Tuning an antibody Fv against a Chitinibacteraceae methyltransferase

The starting design was an antibody Fv that sat against methylated-DNA--[protein]-cysteine S-methyltransferase from Chitinibacteraceae, mainly through its heavy-chain loops. All structures and binding outcomes here were computed, and none was measured. Numbering runs sequentially along each chain.

Target sequence, possibly one domain of the protein: MKMNLPFGAIEVIASENALVRLDFLSGQVVETAPANALLRETQQQLFAYAQNAKFQFDLPLRLDGTVHQLKVWHAIADIPVGATRRYLDIAQQIQSSPRAVGGACGRNPLPIVIPCHRIVAAHGLGGFNANRNGVDWMPIKRWLLAHEGIISKSEL

Starting design: VH: EVQLVESGGGLVQPGGSLRLSCVASGLTFSSYAMSWVRQAPGKGLEWVSAIGGYDGTTYYSDSVKGRFTISRDSSMNTLYLQMDSLRVEDTAVYFCARLRPTGLYPGGQWRRALAYWGQGTLVTVSS VL: QSVVTQPPSVSAAPGQKVTISCSGGSFGDEYVGVSWYQQLPGTAPKLLIYDNGKRPSGIPDRFSGSKSGTSATLDITGLQTGDEADYYCGTMFTGDRLGVFGGGTKLTVL

The two are predicted to dock like this:
């Protein structure tokens, strides 16, 4: 399913009855109709989040990853809207390192829904995996943080 | 700005039936799971039933399973509880509540809390 | 089947701190979240704490929660007469089973 959001376009991929990937796309796209009820609900929730940053996703996910990746993604999912954590904070929480946490953030299969944008460096927003499938992640991360009130909209 | 308004409570005899309604406003109704929670007079809270926001999967406590049916009409933003074969011990205030996801379990399931509550409707089962 | 247990009552003076305890065998699982609900006399319950210690918007920070082992606590500091209520702890709905409530704790402010 392809859809346009205020920061750019995305593609959401489901397998069986769960979401498996959310990919960022370049530019605007011709939107595709949701093929099933799960994708239709996903579209509605993504639009609801775009209208109100405090909307909380409730979508079935299928996460495949290493034990370490799953621990990182779980810890990210606990970060509430309007808050951030540093890579070091997550690393201390799960007995890992900031570099390993950054690597796992870049491998997040479902950004936005698993809010890896809420993890930042000690100085600035961080640079881990700044390019996702040929798309610059940093403008998207800035938009999401501004939408959630963490940075001002003038910083976009 | 989420508001939940229950109706349909009243007095009914044992073995009778009653349908509760809950009208929701403020957010897309189908995006979140919904629940009924009851409180017998002078007693604590008890989960009765829940319905999933996405797939409409229904869940019941053992005390009501087979007698109560939860359903919803997303076009009317309305949650229902059909209560059949009522017993005196079903006497309670019935609250409608909207579940809110709060965190993620490993493997992709969400934890959910009862974030928004209606004011309740009284059901009295008495001869 | 998990049982969640609370003391039936607690009391404290205005301005003081009170701690309400809650226990359950399932609380030992790090992925089980504990929630707390406040029910003022004659009103519906209100979500006070979720995921052990997180506060919804509008809940003042004098309310705090924690979980350790099979035990959870709700702390209320700067106690006010308006805090006089019943307090329920419980497990959260997980998508495959309903949650379970404790029996409730009546807080009296003396």
């Amino acid at each position: 399913m392809k859809m346009n959001l205020p920061f750019g376009a995305i593609e959401v991929i489901a397998s069986e009855n769960a979401l498996v990937r959310l990919d960022f796309l370049s530019g605007q796209v011709v939107e595709t109709a949701p093929a099933n009820a799960l994708l239709r609900e996903t579209q509605q929730q993504l639009f609801a989040y775009a209208q109100n940053a405090k909307f909380q996703f409730d979508l079935p996910l299928r996460l495949d990853g290493t034990v370490h990746q799953l621990k990182v993604w779980h810890a990210i999912a606990d970060i509430p809207v309007g808050a951030t954590r540093r890579y070091l904070d997550i690393a201390q929480q799960i007995q890992s390192s900031p570099r390993a946490v950054g690597g796992a953030c870049g491998r997040n299969p479902l950004p936005i829904v698993i809010p890896c944008h809420r993890i930042v460096a000690a100085h600035g927003l961080g640079g881990f995996n700044a390019n996702r499938n040929g798309v610059d992640w940093m403008p998207i991360k800035r938009w999401l943080l501004a939408h959630e009130g963490i940075i001002s909209k003038s910083e976009l | 700005e989420v508001q939940l308004v229950e109706s349909g409570g009243g007095l009914v005899q044992p073995g009778g039936s009653l349908r509760l309604s809950c009208v929701a406003s403020g957010l897309t109704f189908s995006s979140y799971a919904m629940s009924w929670v009851r409180q017998a007079p002078g007693k604590g809270l008890e989960w009765v039933s829940a319905i999933g926001g996405y797939d409409g999967t229904t869940y019941y406590s053992d005390s009501v399973k087979g007698r109560f049916t939860i359903s919803r009409d997303s076009s009317m933003n309305t949650l229902y509880l059909q209560m059949d074969s009522l017993r005196v011990e079903d006497t309670a205030v019935y609250f409608c509540a909207r579940l809110r996801p709060t965190g993620l379990y490993p493997g992709g399931q969400w934890r959910r809390a009862l974030a928004y509550w209606g004011q309740g409707t009284l059901v009295t089962v008495s001869s | 089947q998990s049982v969640v247990t609370q003391p039936p009552s607690v009391s404290a003076a205005p301005g003081q701190k009170v701690t309400i305890s809650c226990s359950g065998g399932s609380f030992g699982d790090e992925y089980v979240g504990v929630s707390w609900y406040q029910q003022l006399p004659g009103t519906a319950p209100k979500l006070l704490i979720y995921d052990n210690g997180k506060r919804p918007s509008g809940i003042p920070d004098r309310f705090s929660g924690s979980k350790s082992g099979t035990s959870a606590t709700l702390d209320i500091t700067g106690l006010q007469t308006g805090d006089e209520a019943d307090y329920y702890c419980g497990t959260m709905f997980t998508g495959d089973r309903l949650g379970v409530f404790g029996g409730g704790t009546k807080l009296t402010v003396l």

Heavy-chain CDR-H3 lay along the target's Q56 to L61 loop and reached a helix bearing H74, A77 and D78. Heavy-chain R100 and P101 rested on target Q56, L104 lay against target L61 and A77, and R111 and R112 formed salt bridges with target D78 and D58, respectively. Heavy-chain S31, Y32 and Y54 covered a patch around target L38, E41 and F55, while light-chain Y31 met target H74. Each round made one change to the incumbent, the best design up to that point.

In the first round, the heavy-chain Q109→R substitution enhanced predicted affinity. Neither side chain at this CDR-H3 position kept a steady contact with the target, but neighbouring heavy-chain W110 gained packing against target A77. The benefit may have come indirectly, through the shape of the loop. R109 was carried forward.

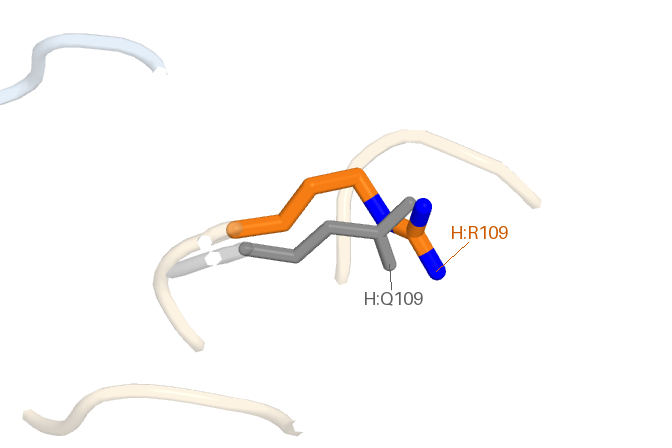
Heavy-chain Q109→R has no target residue near enough to draw; close-ups show the old side chain in gray, the new in orange and target residues in blue. These views use one predicted model apiece and draw its polar contacts as dashes; a bond that most other predictions lack is treated as absent in the text.

Light-chain Y31→I, in CDR-L1, appeared to impair modelled binding severely. Tyrosine had rested against target H74, and with isoleucine the Fv could not be placed reliably. A short, branched side chain probably could not replace the broad ring that faced the histidine.

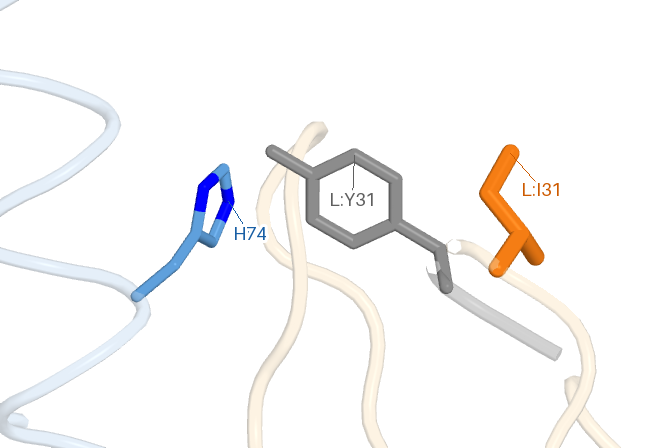
Light-chain Y31→I beside target H74, overlaid on the earlier design's pose.

When heavy-chain R100→D was compared with the incumbent, predicted binding favored the incumbent by a wide margin. Arginine had both lain against target Q56 and hydrogen-bonded to it, whereas the variant had no dependable pose. Aspartate offers little packing surface, and its charge may have been unwelcome near a target loop that carries D58.

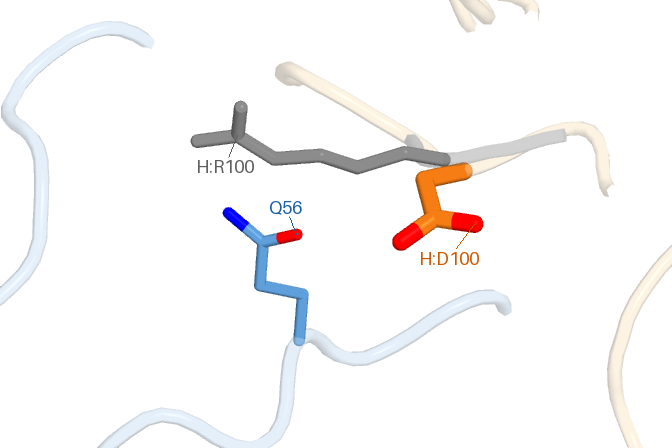
Heavy-chain R100→D beside target Q56, overlaid on the earlier design's pose.

Heavy-chain G103→D amounted to a large downgrade in computed binding. The glycine had only grazed target D78, and the variant's position was uncertain. Repulsion between the two aspartates is a plausible cause, as is the loss of glycine's backbone freedom.

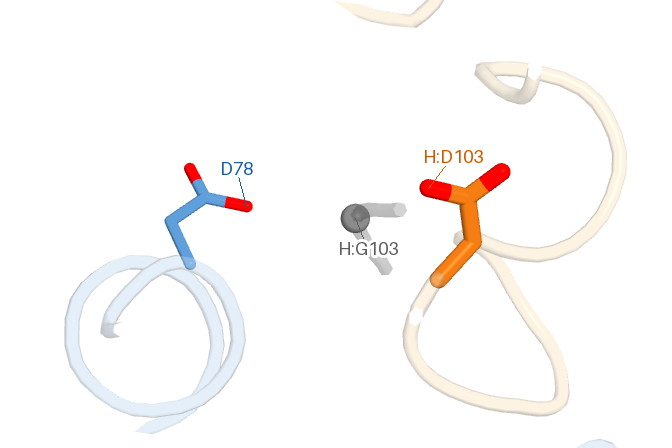
Heavy-chain G103→D beside target D78, overlaid on the earlier design's pose.

The predicted effect of heavy-chain G108→F was a steep reduction in binding. Glycine had made a backbone-to-backbone hydrogen bond with target L61, and no trustworthy pose emerged with phenylalanine. Such close approach of two main chains may leave no room for a ring.

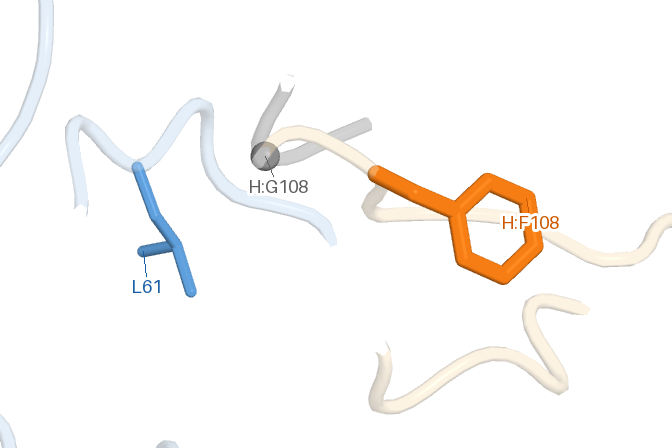
Heavy-chain G108→F beside target L61, overlaid on the earlier design's pose.

The heavy-chain T102→N substitution sharply reduced predicted affinity. Threonine had only brushed target A77 and D78, yet the variant could not be docked with any certainty. Such light contacts do not explain the loss, though threonine's branched side chain may have helped shape CDR-H3.

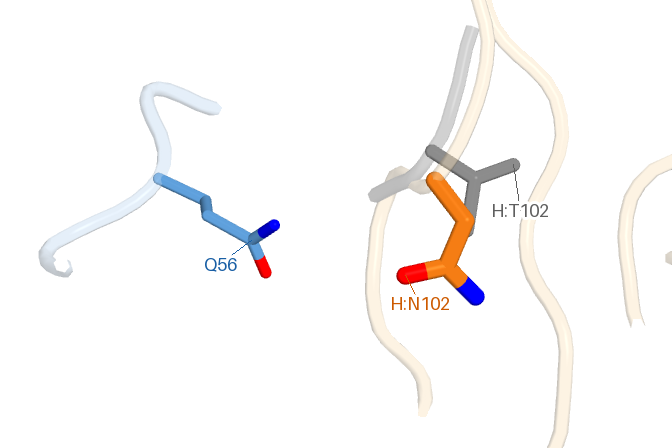
Heavy-chain T102→N near target Q56, overlaid on the earlier design's pose.

Heavy-chain L104→M appeared to weaken modelled binding greatly. Leucine had nestled among target L61, H74 and A77, while methionine left the binding arrangement in doubt. Both are hydrophobic, so this site probably depended on leucine's compact, branched shape.

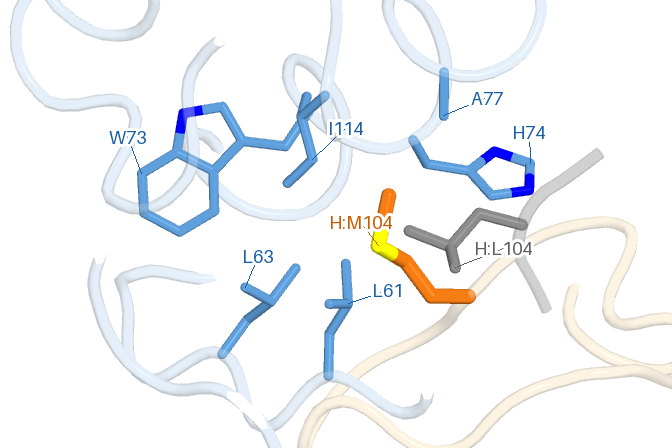
Heavy-chain L104→M among target L61, L63, W73, H74, A77 and I114.

Between heavy-chain G108→H and the incumbent, the predicted advantage lay heavily with the incumbent. As with phenylalanine, the pose that included glycine's backbone bond to target L61 gave way to an uncertain one. A polar ring fared poorly too, which suggested a problem of bulk or backbone geometry.

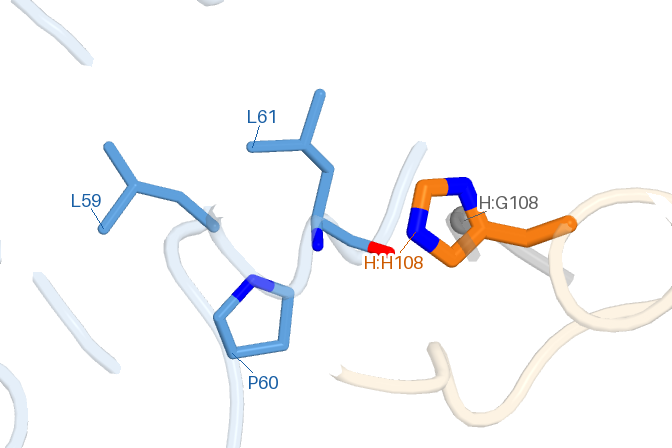
Heavy-chain G108→H alongside target L59, P60 and L61.

Heavy-chain R112→Y was a major step down in computed binding. Arginine had formed a salt bridge with target D58, and the tyrosine variant found no convincing pose. A neutral ring cannot supply that charge pairing, which likely helped anchor the loop.

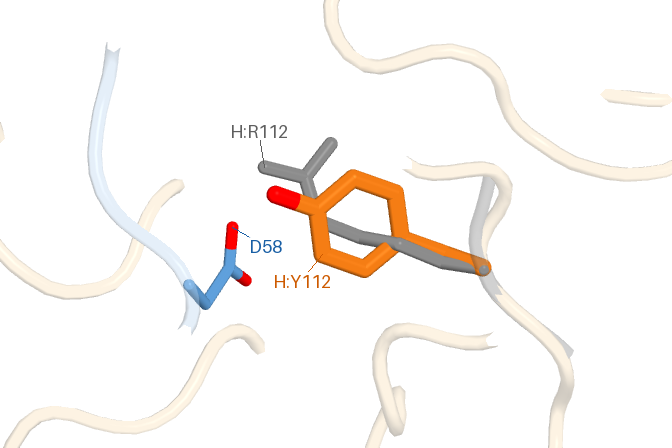
Heavy-chain R112→Y beside target D58, overlaid on the earlier design's pose.

The effect of heavy-chain R100→I on predicted binding was an improvement. Isoleucine gave up the hydrogen bond to target Q56 but still packed against it, and heavy-chain Y54 lost contact with target A37. Taken with the aspartate result, this suggested that nonpolar surface against Q56 mattered more than the hydrogen bond or positive charge. I100 joined R109 in the incumbent.

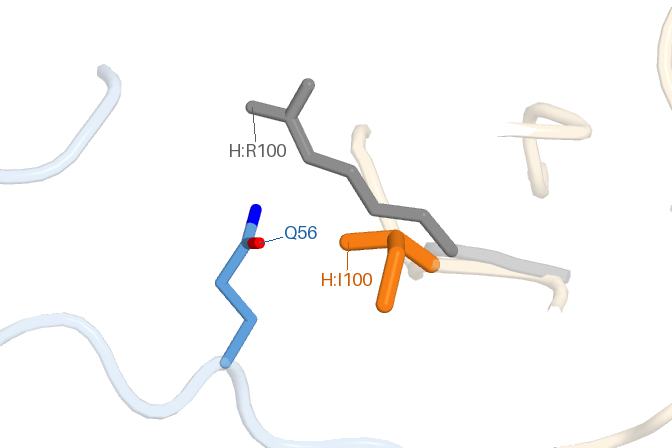
Heavy-chain R100→I beside target Q56.

The heavy-chain T102→Y substitution greatly lowered predicted affinity. In place of threonine's faint contacts with target A77 and D78, tyrosine just reached target Q56. Heavy-chain R111 lost its salt bridge to target D78, and light-chain Y31 left target H74. New contacts from heavy-chain Y32 and P106 to target Q56 and H74, respectively, did not compensate, nor did a salt bridge from light-chain K54 to D78. Both replacements at this position were consistent with threonine supporting the loop's shape.

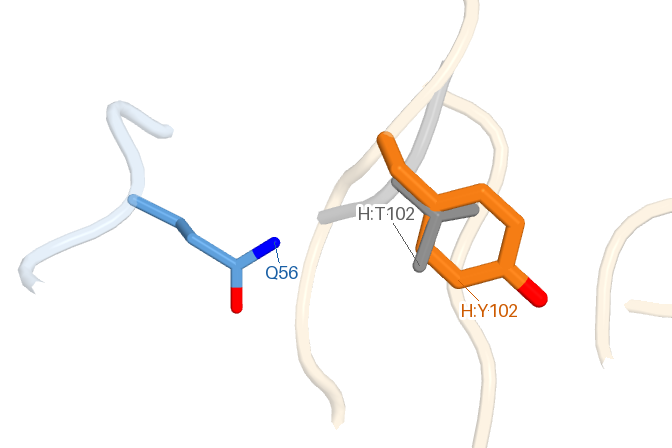
Heavy-chain T102→Y beside target Q56.

Heavy-chain S31→N, in CDR-H1, appeared to have little effect on modelled binding. Serine had hydrogen-bonded to target E41 and rested on Q45 and F55, whereas asparagine only skimmed target E41, Q44, Q45 and D58. Heavy-chain Y32 also lost its bond to the target Q56 backbone, and heavy-chain W110 its packing on target L61. The contacts do not explain the tie, and serine was retained.

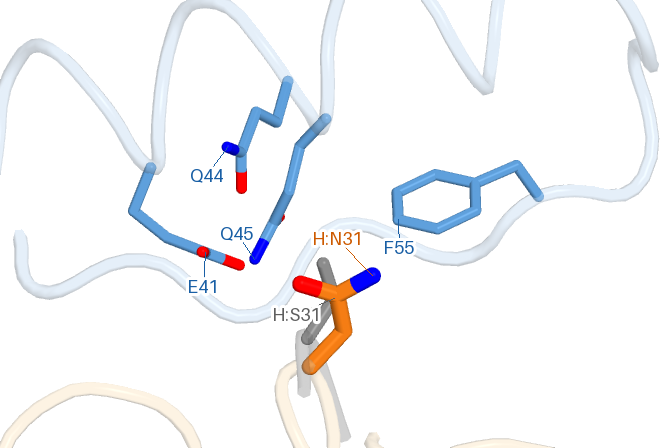
Heavy-chain S31→N among target E41, Q44, Q45 and F55.

Light-chain Y31→R, set against the incumbent, came out behind in predicted binding. Arginine held no steady target contact where tyrosine had met H74. Light-chain K54 gained a salt bridge to target D78, but heavy-chain R111 lost its own, and heavy-chain W110 came away from target L61. The penalty was milder than with isoleucine, though both results pointed to a preference for a ring here.

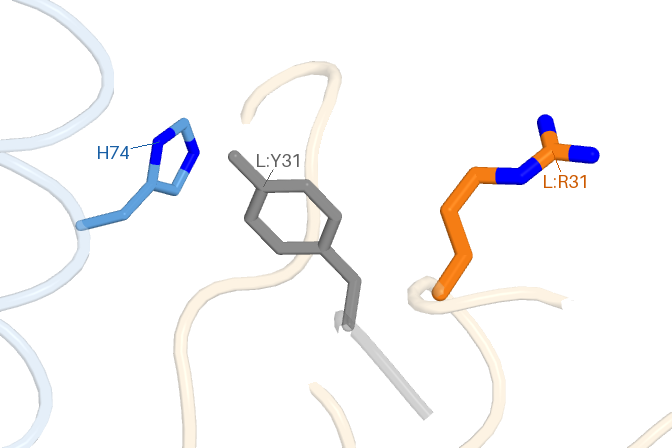
Light-chain Y31→R beside target H74.

Heavy-chain R112→K counted as an upgrade to computed binding. Lysine kept the salt bridge with target D58 that tyrosine could not have made, supporting a need for positive charge. The contacts do not show why it outdid arginine. K112 was carried forward with I100 and R109.

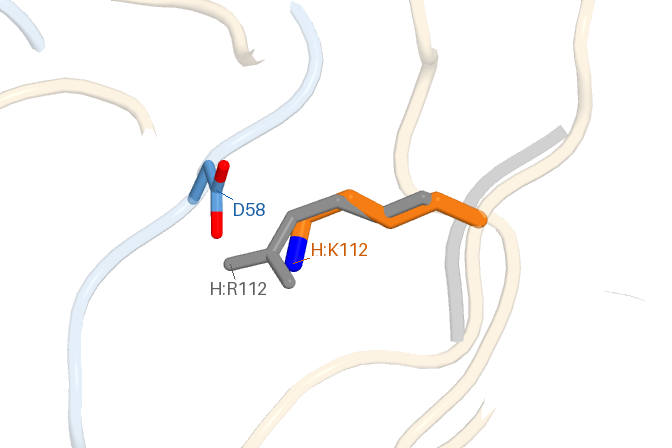
Heavy-chain R112→K beside target D58.

The predicted effect of heavy-chain G52→F, in CDR-H2, was a reduction in binding. Neither residue engaged the target steadily, and heavy-chain S31 gained a hydrogen bond to target E41. That leaves the loss unexplained, although a bulky ring could have strained the loop.

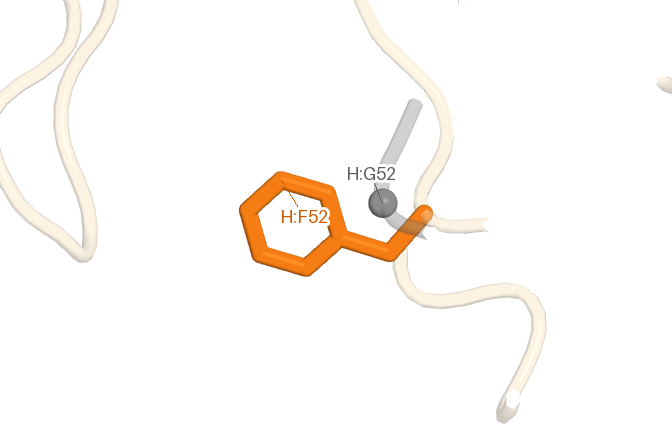
Heavy-chain G52→F, with no target residue near enough to draw.

The best design overall combined heavy-chain R100→I, Q109→R and R112→K. It had a confidently modelled interface and was predicted to bind far better than the starting design.

Final design: VH: EVQLVESGGGLVQPGGSLRLSCVASGLTFSSYAMSWVRQAPGKGLEWVSAIGGYDGTTYYSDSVKGRFTISRDSSMNTLYLQMDSLRVEDTAVYFCARLIPTGLYPGGRWRKALAYWGQGTLVTVSS VL: QSVVTQPPSVSAAPGQKVTISCSGGSFGDEYVGVSWYQQLPGTAPKLLIYDNGKRPSGIPDRFSGSKSGTSATLDITGLQTGDEADYYCGTMFTGDRLGVFGGGTKLTVL

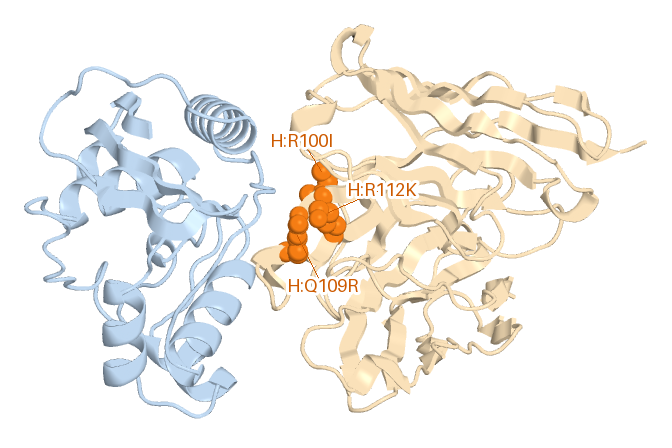
The final complex, with the target in pale blue, the binder in pale orange and side chains that differ from the start as orange spheres.

Against this target, the predictions favor a CDR-H3 that pairs backbones with the Q56 to L61 loop and presents positive charge to D58 and D78. On the heavy chain, that means isoleucine at 100 against target Q56, leucine at 104 among target L61, H74 and A77, glycine at 108 beside target L61, and lysine at 112 for target D58. Arginine was favored at heavy-chain 109 despite lacking a steady contact, and tyrosine at light-chain 31 against target H74. Heavy-chain Y32, Y54, P101, W110 and R111 also carried the modelled interface but were never varied. The predictions argue against aspartate at heavy-chain 100 or 103, rings at heavy-chain 52, 102, 108 or 112, and even the mild-looking heavy-chain changes T102→N and L104→M.